Q: An asparagine, flanked by glycine and isoleucine, sits in a loop of the site on nitrogen fixation protein NifD from Nitrospirota. How does an antibody Fv fit this surface?

Target: MKMIQAVIRTERFKTVEEALDKSGYSSLTTTMVMGRGHQKGLQVGSTHYTTLPKQMVWVVVEDDQVEKAVDIIATAAETGNIGDGKIFVLNVADVIRIRTRERGASAI

Starting Fv: VH: QVQLVQSGAEVKKPGSSVKVSCKASGGTLSDSAVSWVRQAPGQGLEWMGGITFYYGIANYAQKFQGRVTITADESTSTAYMELSSLRSEDTAVYYCARPVFDIETLTKTIIWGQGTMVTVSS VL: DIQMTQSPSTLSASVGDRVTITCRASQSISKALAWYQQKPGKAPKLLIYKASSLASGVPSRFSGSGSGTEFTLTISSLQPDDFATYYCQQRYSDDYTFGGGTKVEIK

Predicted starting complex, target first:
Amino acid sequence: MKMIQAVIRTERFKTVEEALDKSGYSSLTTTMVMGRGHQKGLQVGSTHYTTLPKQMVWVVVEDDQVEKAVDIIATAAETGNIGDGKIFVLNVADVIRIRTRERGASAI
Amino acid sequence: QVQLVQSGAEVKKPGSSVKVSCKASGGTLSDSAVSWVRQAPGQGLEWMGGITFYYGIANYAQKFQGRVTITADESTSTAYMELSSLRSEDTAVYYCARPVFDIETLTKTIIWGQGTMVTVSS
Amino acid sequence: DIQMTQSPSTLSASVGDRVTITCRASQSISKALAWYQQKPGKAPKLLIYKASSLASGVPSRFSGSGSGTEFTLTISSLQPDDFATYYCQQRYSDDYTFGGGTKVEIK
């Protein structure tokens, strides 16, 4: 099992969510984060911000679904400009459903 | 379907400026970007720059840095490209383009404006 | 910036031919390459993105391959609608440069 952890533009989240849902990956978790990339940041009036709001999305999938889910997220999230974000693929040792104590793939 | 409609053809004198508009109709632009590409008569494509609508962050090709300004007005769904200090070699068709994600196929494409002919002559 | 070199600049072919167009980058661009088709008097059309992904609505006779510095666009069986000029574009750097184009003409 792998966790796909995507850091994307906040304005692209709705499209990514819809793409994942259409593809059968309707169980996802999301939070807002502040990110700093190669980009110069944002100037608002006289204030320069070195980090920008980004949306973090993660979904746990079986190993054979990783490339499909990554392609869906990346294609839906991109604008083609610098600052489109990154996807991290992490190993997941186990998943445990709190209500039932089921473990592994059946608990996703 | 989203369409991009550009402003009309312009004839300009050397040393002046031109501002081309690119208005989106059908769908939202707040979550997207616009790129500008030009093509001189009988020549290839040149990327000029692009902008994302949400924060209005623009980036420019090195060739045009200092002469081009790309802006966006989210409230009117319109992007603008202004090119200053015009020369005869700036005579070209100027295109705007926008990425589009196709939810039905989970693939992308690009939609293009119809092009704006800018002629720079004495 | 990254220079993109296309070859050939002009190619004559017949309907049904397999056509291959190449694009070389002056430095590695990973898979950050797009292919476009353009007919006279028309805006370009995206064919391939990320070196090998087929854009929405593009026929499957078009395919792309390559990574790093060498890329190809292949048309498996040329159709009358495919006589056009083709451009590659790198999207790796901050300056998304195009290749010089390849004109595919009827033989």
């Amino acid at each position: 099992m792998k966790m796909i952890q995507a850091v994307i533009r906040t304005e692209r989240f709705k499209t990514v969510e819809e793409a994942l849902d259409k593809s059968g990956y309707s169980s996802l978790t999301t939070t807002m984060v502040m990110g700093r990339g190669h980009q110069k940041g944002l100037q608002v009036g006289s204030t320069h911000y070195t980090t920008l709001p980004k949306q973090m999305v993660w979904v746990v999938v079986e190993d054979d679904q990783v490339e499909k889910a990554v392609d869906i997220i990346a294609t839906a999230a991109e604008t083609g400009n610098i600052g489109d974000g990154k996807i991290f693929v992490l190993n997941v040792a186990d998943v445990i459903r709190i209500r039932t104590r089921e473990r592994g793939a059946s608990a996703i | 379907q989203v369409q991009l409609v550009q402003s009309g053809a312009e004839v300009k004198k050397p040393g002046s400026s031109v501002k081309v508009s690119c208005k989106a109709s059908g769908g939202t632009l707040s979550d997207s970007a616009v790129s500008w590409v030009r093509q001189a008569p009988g020549q290839g494509l040149e990327w000029m720059g692009g902008i994302t609508f949400y924060y209005g962050i623009a980036n420019y090709a090195q060739k045009f840095q200092g002469r081009v300004t790309i802006t966006a007005d989210e409230s009117t769904s319109t992007a603008y490209m202004e090119l200053s200090s015009l020369r005869s070699e700036d005579t070209a068709v100027y295109y705007c383009a926008r990425p589009v994600f196709d939810i039905e196929t989970l693939t992308k494409t690009i939609i293009w404006g119809q092009g704006t002919m800018v002629t720079v002559s004495s | 910036d990254i220079q993109m070199t296309q070859s050939p600049s002009t190619l004559s072919a017949s309907v049904g031919d397999r056509v291959t167009i190449t694009c070389r980058a002056s430095q590695s661009i990973s898979k950050a390459l797009a292919w476009y088709q353009q007919k006279p008097g028309k805006a370009p059309k995206l064919l391939i993105y990320k070196a090998s992904s087929l854009a929405s609505g593009v026929p499957s006779r078009f395919s792309g391959s390559g990574s790093g510095t060498e890329f190809t666009l292949t048309i498996s069986s040329l159709q009358p609608d495919d006589f056009a000029t083709y451009y590659c574009q790198q999207r790796y750097s901050d300056d998304y440069t195009f290749g010089g184009g390849t004109k595919v003409e009827i033989k």

A: It spans that loop and nearby helices and strands. All structures and outcomes here are computed, so statements about binding are predictions from a modelled interface, not measurements. HC and LC mark the antibody's heavy and light chains, each numbered sequentially; unmarked residue numbers are the target's.

Q: HC Tyr55 rests on Leu42 and Pro53, and HC Phe101 on helical Thr15, Ala19, Thr75 and Ala76. What does HC p.Tyr55Pro + HC p.Phe101Trp do?

A: Predicted affinity is far lower, and no reliable pose emerges. Proline may distort CDR-H2, or tryptophan may crowd the helices.

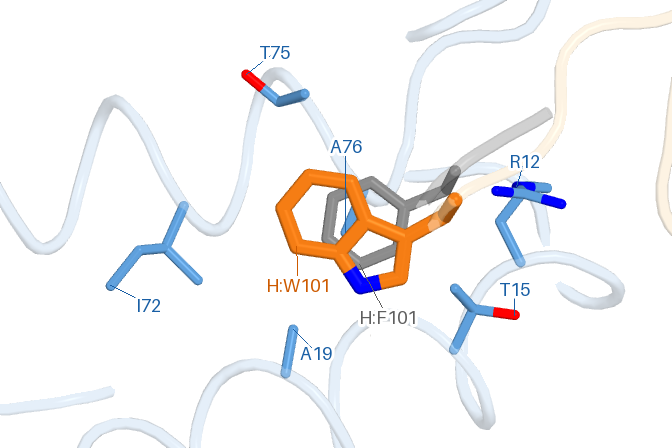
HC p.Phe101Trp near Thr15, Ala19, Thr75 and Ala76, with the old side chain gray, the new orange and target residues blue. Throughout, dashed lines are the polar contacts of just the one model drawn; some don't hold up in repeat predictions, and the text doesn't count them.

Q: In CDR-H3, HC Ile103 touches Glu18, Ala19 and Lys22, and HC Leu106 touches Ala19 and Ile72. What about HC p.Ile103Gln + HC p.Leu106Phe?

A: This variant is predicted to weaken binding greatly. Its placement is uncertain, but added polarity or bulk could spoil the helix packing.

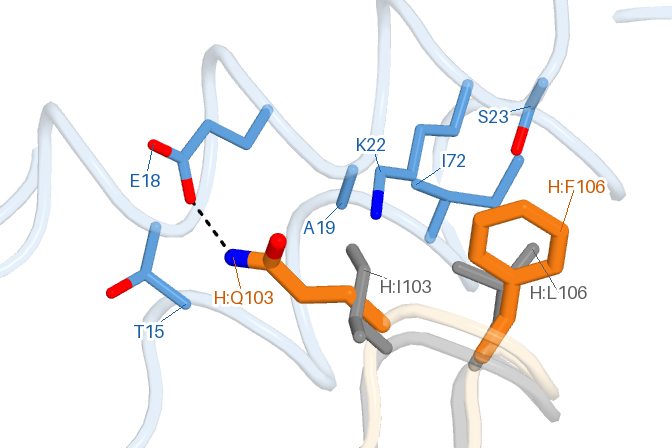
HC p.Ile103Gln + HC p.Leu106Phe beside Glu18, Ala19, Lys22 and Ile72.

Q: And HC p.Asp31Phe + HC p.Ile51Val? HC Asp31 contacts Glu11 and salt-bridges Arg12, while HC Ile51 grazes Asn81.

A: Predicted affinity is lower. Phenylalanine keeps the Glu11 contact and a backbone hydrogen bond to Arg12, so the lost salt bridge is the likely cost.

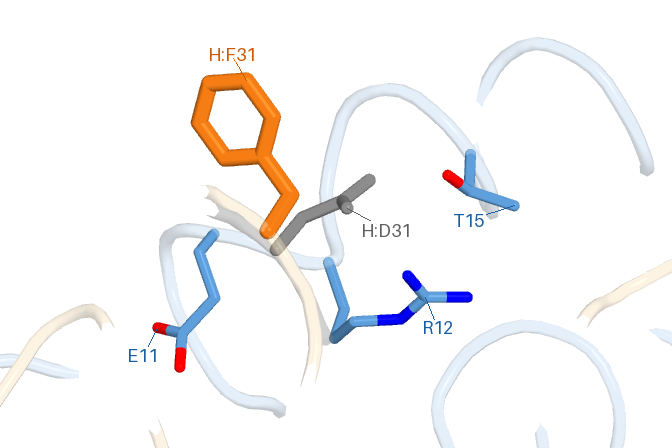
HC p.Asp31Phe beside Glu11 and Arg12.

Q: HC Ile57 lies against Gln39 and Leu42, and LC Asp94 against Ile82. How does HC p.Ile57Thr + LC p.Asp94Lys fare?

A: Predicted affinity is about unchanged. Threonine only brushes its partners, while lysine keeps Ile82 and hydrogen-bonds to His38, perhaps compensating. The start remains the best design so far.

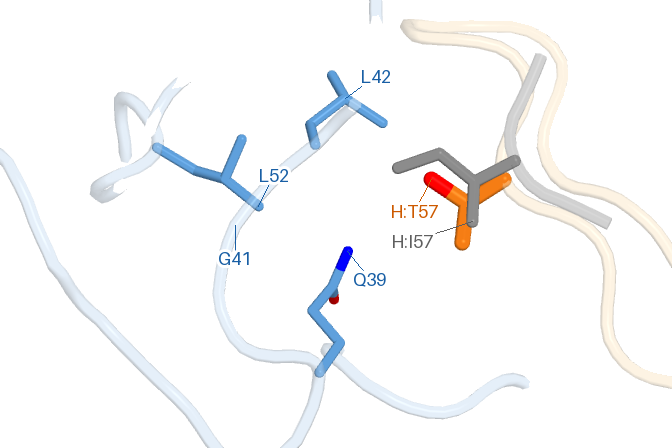
HC p.Ile57Thr near Gln39 and Leu42.

Q: HC Thr52 meets Arg9 and Asn81. What follows from HC p.Thr52Asp + HC p.Ile103Val, which also changes the residue on Glu18, Ala19 and Lys22?

A: Modelled binding stays about level, and neither substitution is kept. Aspartate salt-bridges Arg9 but sits near the negative Glu11, and valine retains only Glu18. Gains and losses may cancel.

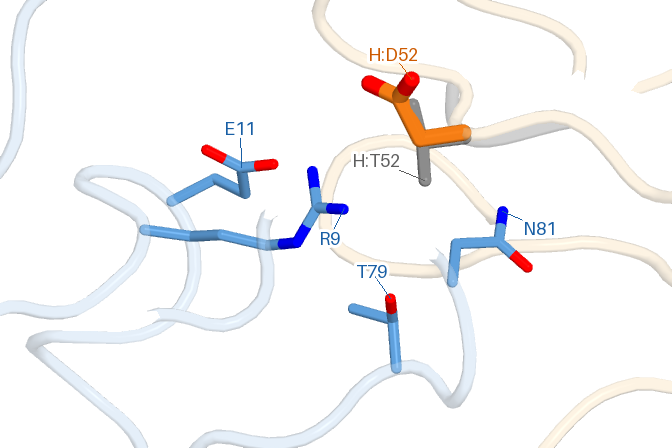
HC p.Thr52Asp among Arg9, Glu11 and Asn81.

Q: Framework LC Tyr49 touches Thr75, and LC Arg91 hydrogen-bonds to the Gly80 backbone. What of LC p.Tyr49Thr + LC p.Arg91Asn?

A: The pair is predicted to destabilize the complex. The shorter side chains may not reach their partners, though there is no dependable pose to check.

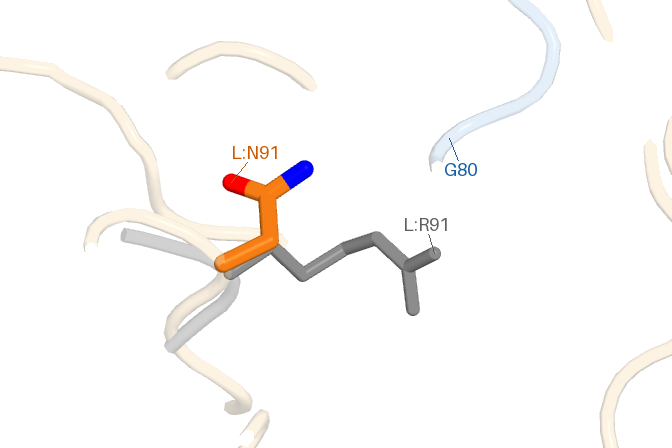
LC p.Arg91Asn near Gly80.

Q: HC p.Tyr54Val + HC p.Phe101Leu replaces one ring on Glu11 and another on the helices. What happens?

A: Predicted affinity is lower. Valine still meets Glu11, but leucine holds only Ala76, and LC Tyr49 leaves Thr75. Leucine probably fills the space less completely.

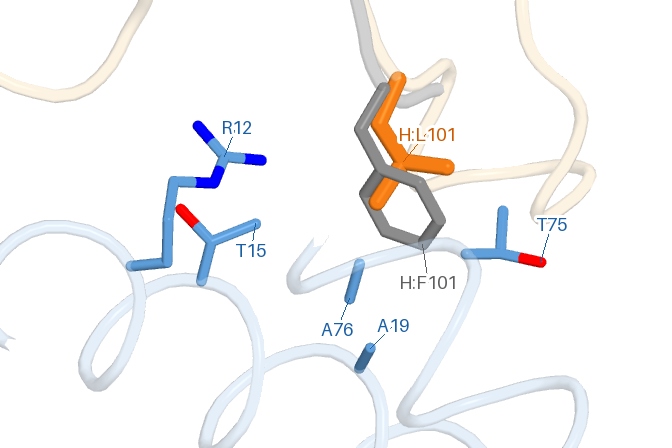
HC p.Phe101Leu among Thr15, Ala19, Thr75 and Ala76.

Q: What about HC p.Thr52Asp + LC p.Asp94Trp, at the threonine on Arg9 and Asn81 and the aspartate on Ile82?

A: It is predicted to strengthen binding and becomes the best design so far. HC Asp52 salt-bridges Arg9 and LC Trp94 covers Ile82, though LC Arg91 loses its Gly80 bond. Tryptophan plausibly suits the hydrophobic Ile82, but neither substitution appears alone.

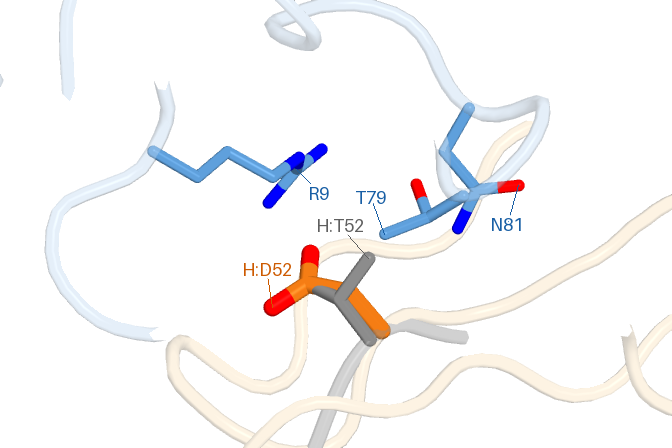
HC p.Thr52Asp beside Arg9, Thr79 and Asn81.

Q: On that design, HC Asp31 pairs with Arg12 and LC Arg91 skims Gly80. How does HC p.Asp31Tyr + LC p.Arg91Lys compare?

A: Predicted affinity is much lower. Tyrosine keeps Glu11 but loses both bonds to Arg12, a likely cause, and lysine finds no lasting partner.

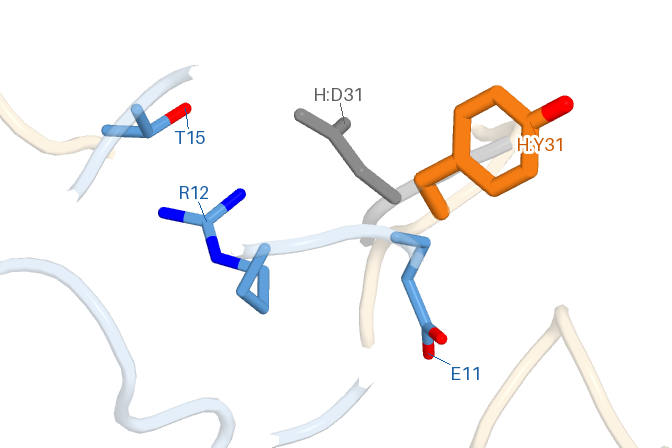
HC p.Asp31Tyr beside Glu11 and Arg12.

Q: HC Tyr54 leans on Glu11, and HC Lys108 salt-bridges Glu78. What does HC p.Tyr54Arg + HC p.Lys108Leu give?

A: This pair is predicted to stabilize the complex and is carried forward. Arginine stays against Glu11, while leucine trades the salt bridge for contact with Thr75. Charge attraction at the first position or nonpolar packing at the second could be responsible.

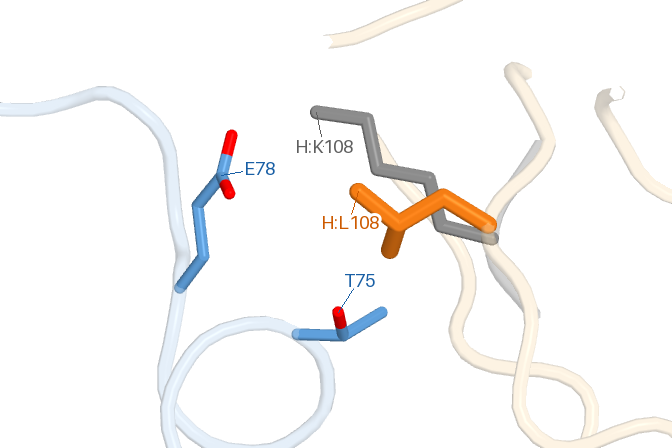
HC p.Lys108Leu near Thr75 and Glu78.

Q: HC Asp52 now bonds to Arg9 and Asn81, and HC Phe101 retains its four helical partners. And HC p.Asp52Glu + HC p.Phe101Ile?

A: Binding is predicted to weaken sharply, with no trustworthy pose. Glutamate may be too long, or branched isoleucine a poor replacement for a flat ring.

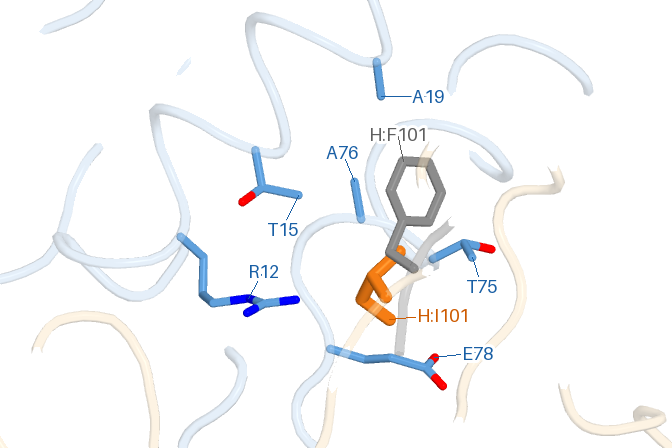
HC p.Phe101Ile among Thr15, Ala19, Thr75 and Ala76.

Q: HC p.Asp31Asn + HC p.Arg54Ile neutralizes two residues touching Glu11, the first also paired with Arg12. What is the result?

A: Predicted affinity is lower. Both still touch Glu11, and asparagine keeps the backbone bond to Arg12 without the salt bridge. This suggests that charge matters at one or both positions.

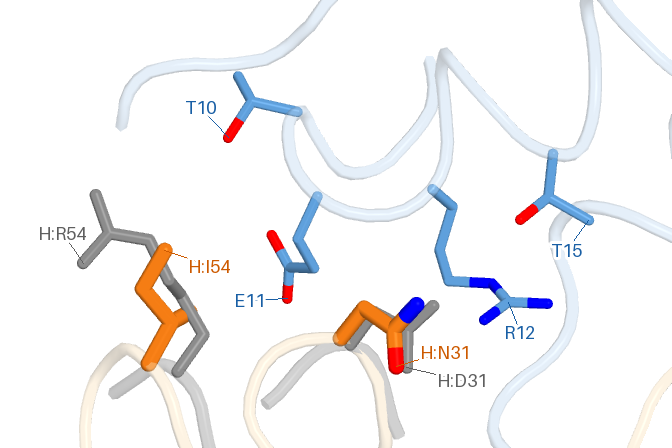
HC p.Asp31Asn + HC p.Arg54Ile beside Glu11 and Arg12.

Q: HC Leu106 sits on Ala19 and Ile72, and LC Trp94 on Asn81 and Ile82. What about HC p.Leu106Ser + LC p.Trp94Ile?

A: The variant is predicted to destabilize the complex. Serine merely grazes Ser23 and Thr75, isoleucine keeps only Ile82, and LC Tyr96 loses its hydrogen bond to Gly80. Reduced hydrophobic burial is a plausible reason.

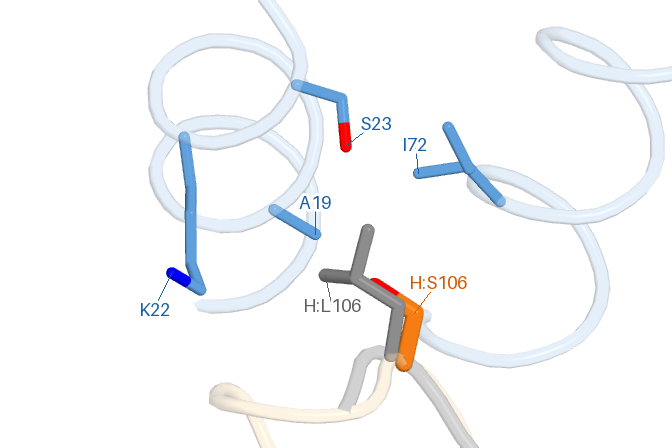
HC p.Leu106Ser near Ala19, Ser23 and Ile72.

Q: HC Ser30 hardly reaches Glu11, while HC Phe101 spans the helices. How does HC p.Ser30His + HC p.Phe101Leu fare?

A: Predicted affinity is far lower. Histidine remains peripheral, and leucine holds Thr75 and Ala76 but misses Thr15 and Ala19. New contacts elsewhere, with Asn81 and Leu42, apparently cannot compensate.

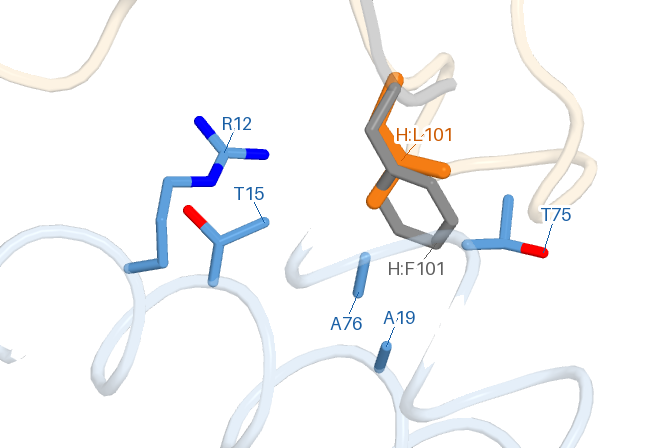
HC p.Phe101Leu beside Thr15, Ala19, Thr75 and Ala76.

Q: HC Ser32 lightly touches Thr79, as HC Gly50 does Asn81. What comes of HC p.Ser32Thr + HC p.Gly50Leu?

A: Predicted affinity is higher, making this the best design so far. Threonine remains marginal, but leucine settles against Asn81, HC Asn59 gains a hydrogen bond to it, and HC Ile57 reaches Ile82. Filling space beside this loop may explain the gain, though the two substitutions are not separated.

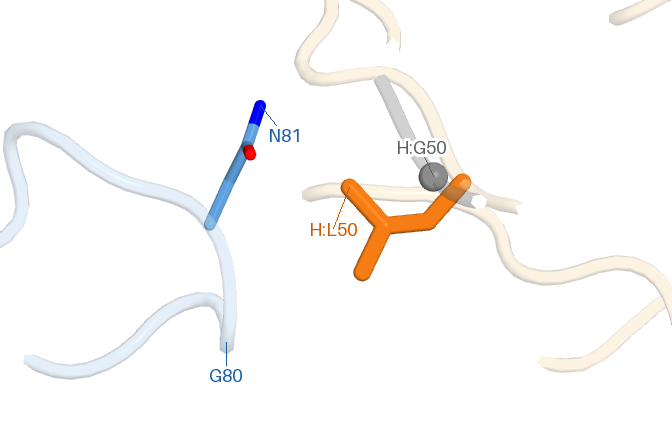
HC p.Gly50Leu beside Gly80 and Asn81.

Q: HC Tyr55 now rests on Leu42 and Leu52, and HC Leu106 on Ala19 and Ile72. What of HC p.Tyr55Glu + HC p.Leu106Glu?

A: Together they are predicted to weaken binding. HC Glu55 salt-bridges Arg9 and Lys54, and HC Glu106 hydrogen-bonds to Ser23 while touching Ile72. These polar gains probably fail to repay the lost nonpolar packing.

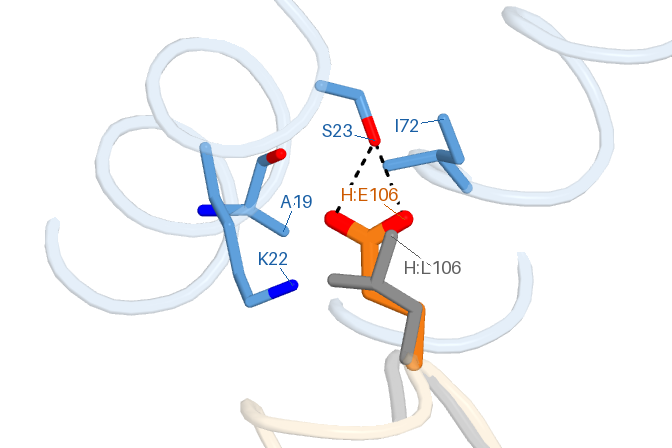
HC p.Leu106Glu near Ala19, Ser23 and Ile72.

Q: And HC p.Asn59Ser + HC p.Leu106Ile, at the asparagine bonded to Asn81 and that same leucine on Ala19 and Ile72?

A: Predicted affinity is lower. Both keep their partners, so direct contacts do not explain it. Elsewhere, HC Leu108 loses a contact with Glu78 and LC Tyr49 one with Thr75, possibly reflecting a shifted fit.

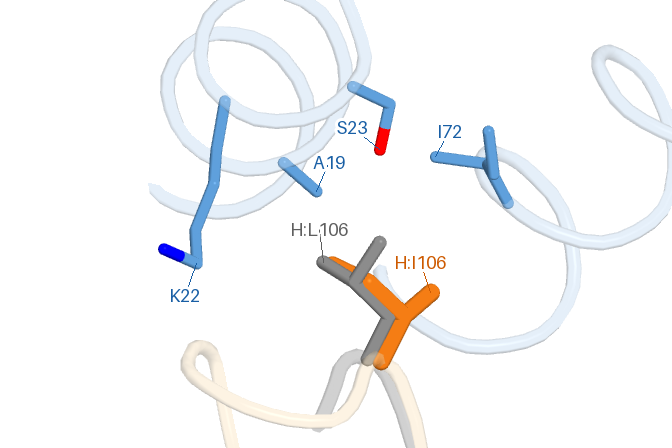
HC p.Leu106Ile beside Ala19 and Ile72.

Q: Which design is best overall?

A: It carries HC p.Ser32Thr + HC p.Gly50Leu + HC p.Thr52Asp + HC p.Tyr54Arg + HC p.Lys108Leu + LC p.Asp94Trp, and its predicted affinity is far higher than the start's.

Final Fv: VH: QVQLVQSGAEVKKPGSSVKVSCKASGGTLSDTAVSWVRQAPGQGLEWMGLIDFRYGIANYAQKFQGRVTITADESTSTAYMELSSLRSEDTAVYYCARPVFDIETLTLTIIWGQGTMVTVSS VL: DIQMTQSPSTLSASVGDRVTITCRASQSISKALAWYQQKPGKAPKLLIYKASSLASGVPSRFSGSGSGTEFTLTISSLQPDDFATYYCQQRYSWDYTFGGGTKVEIK

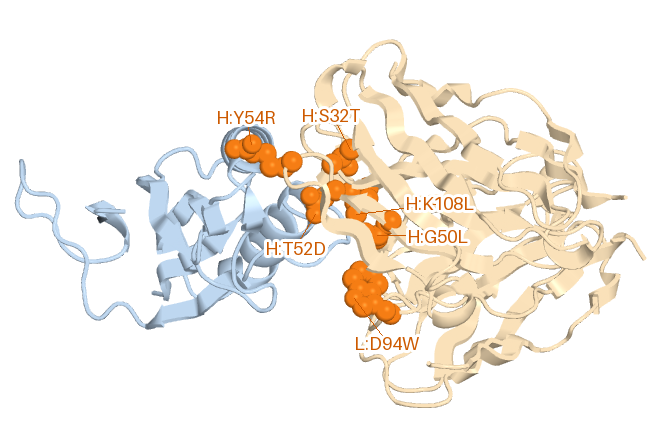
The whole final complex, with the target pale blue, the binder pale orange and substituted side chains as orange spheres.

Q: What does this target want from a binder?

A: On the helices, the predictions favor a phenyl ring at HC position 101 and leucines at HC positions 106 and 108. At the charged patch they favor complementary charges: HC Asp31 for Arg12, HC Asp52 for Arg9 and HC Arg54 for Glu11. Hydrophobic bulk appears to suit the rest, with HC Leu50 on Asn81, LC Trp94 on Ile82 and HC Tyr55 on Leu42.

Because substitutions come in pairs, these individual preferences are inferences. Still, the predictions argue against reshaping HC Phe101 or HC Leu106, removing the charge of HC Asp31, or exchanging nonpolar packing for extra polar bonds.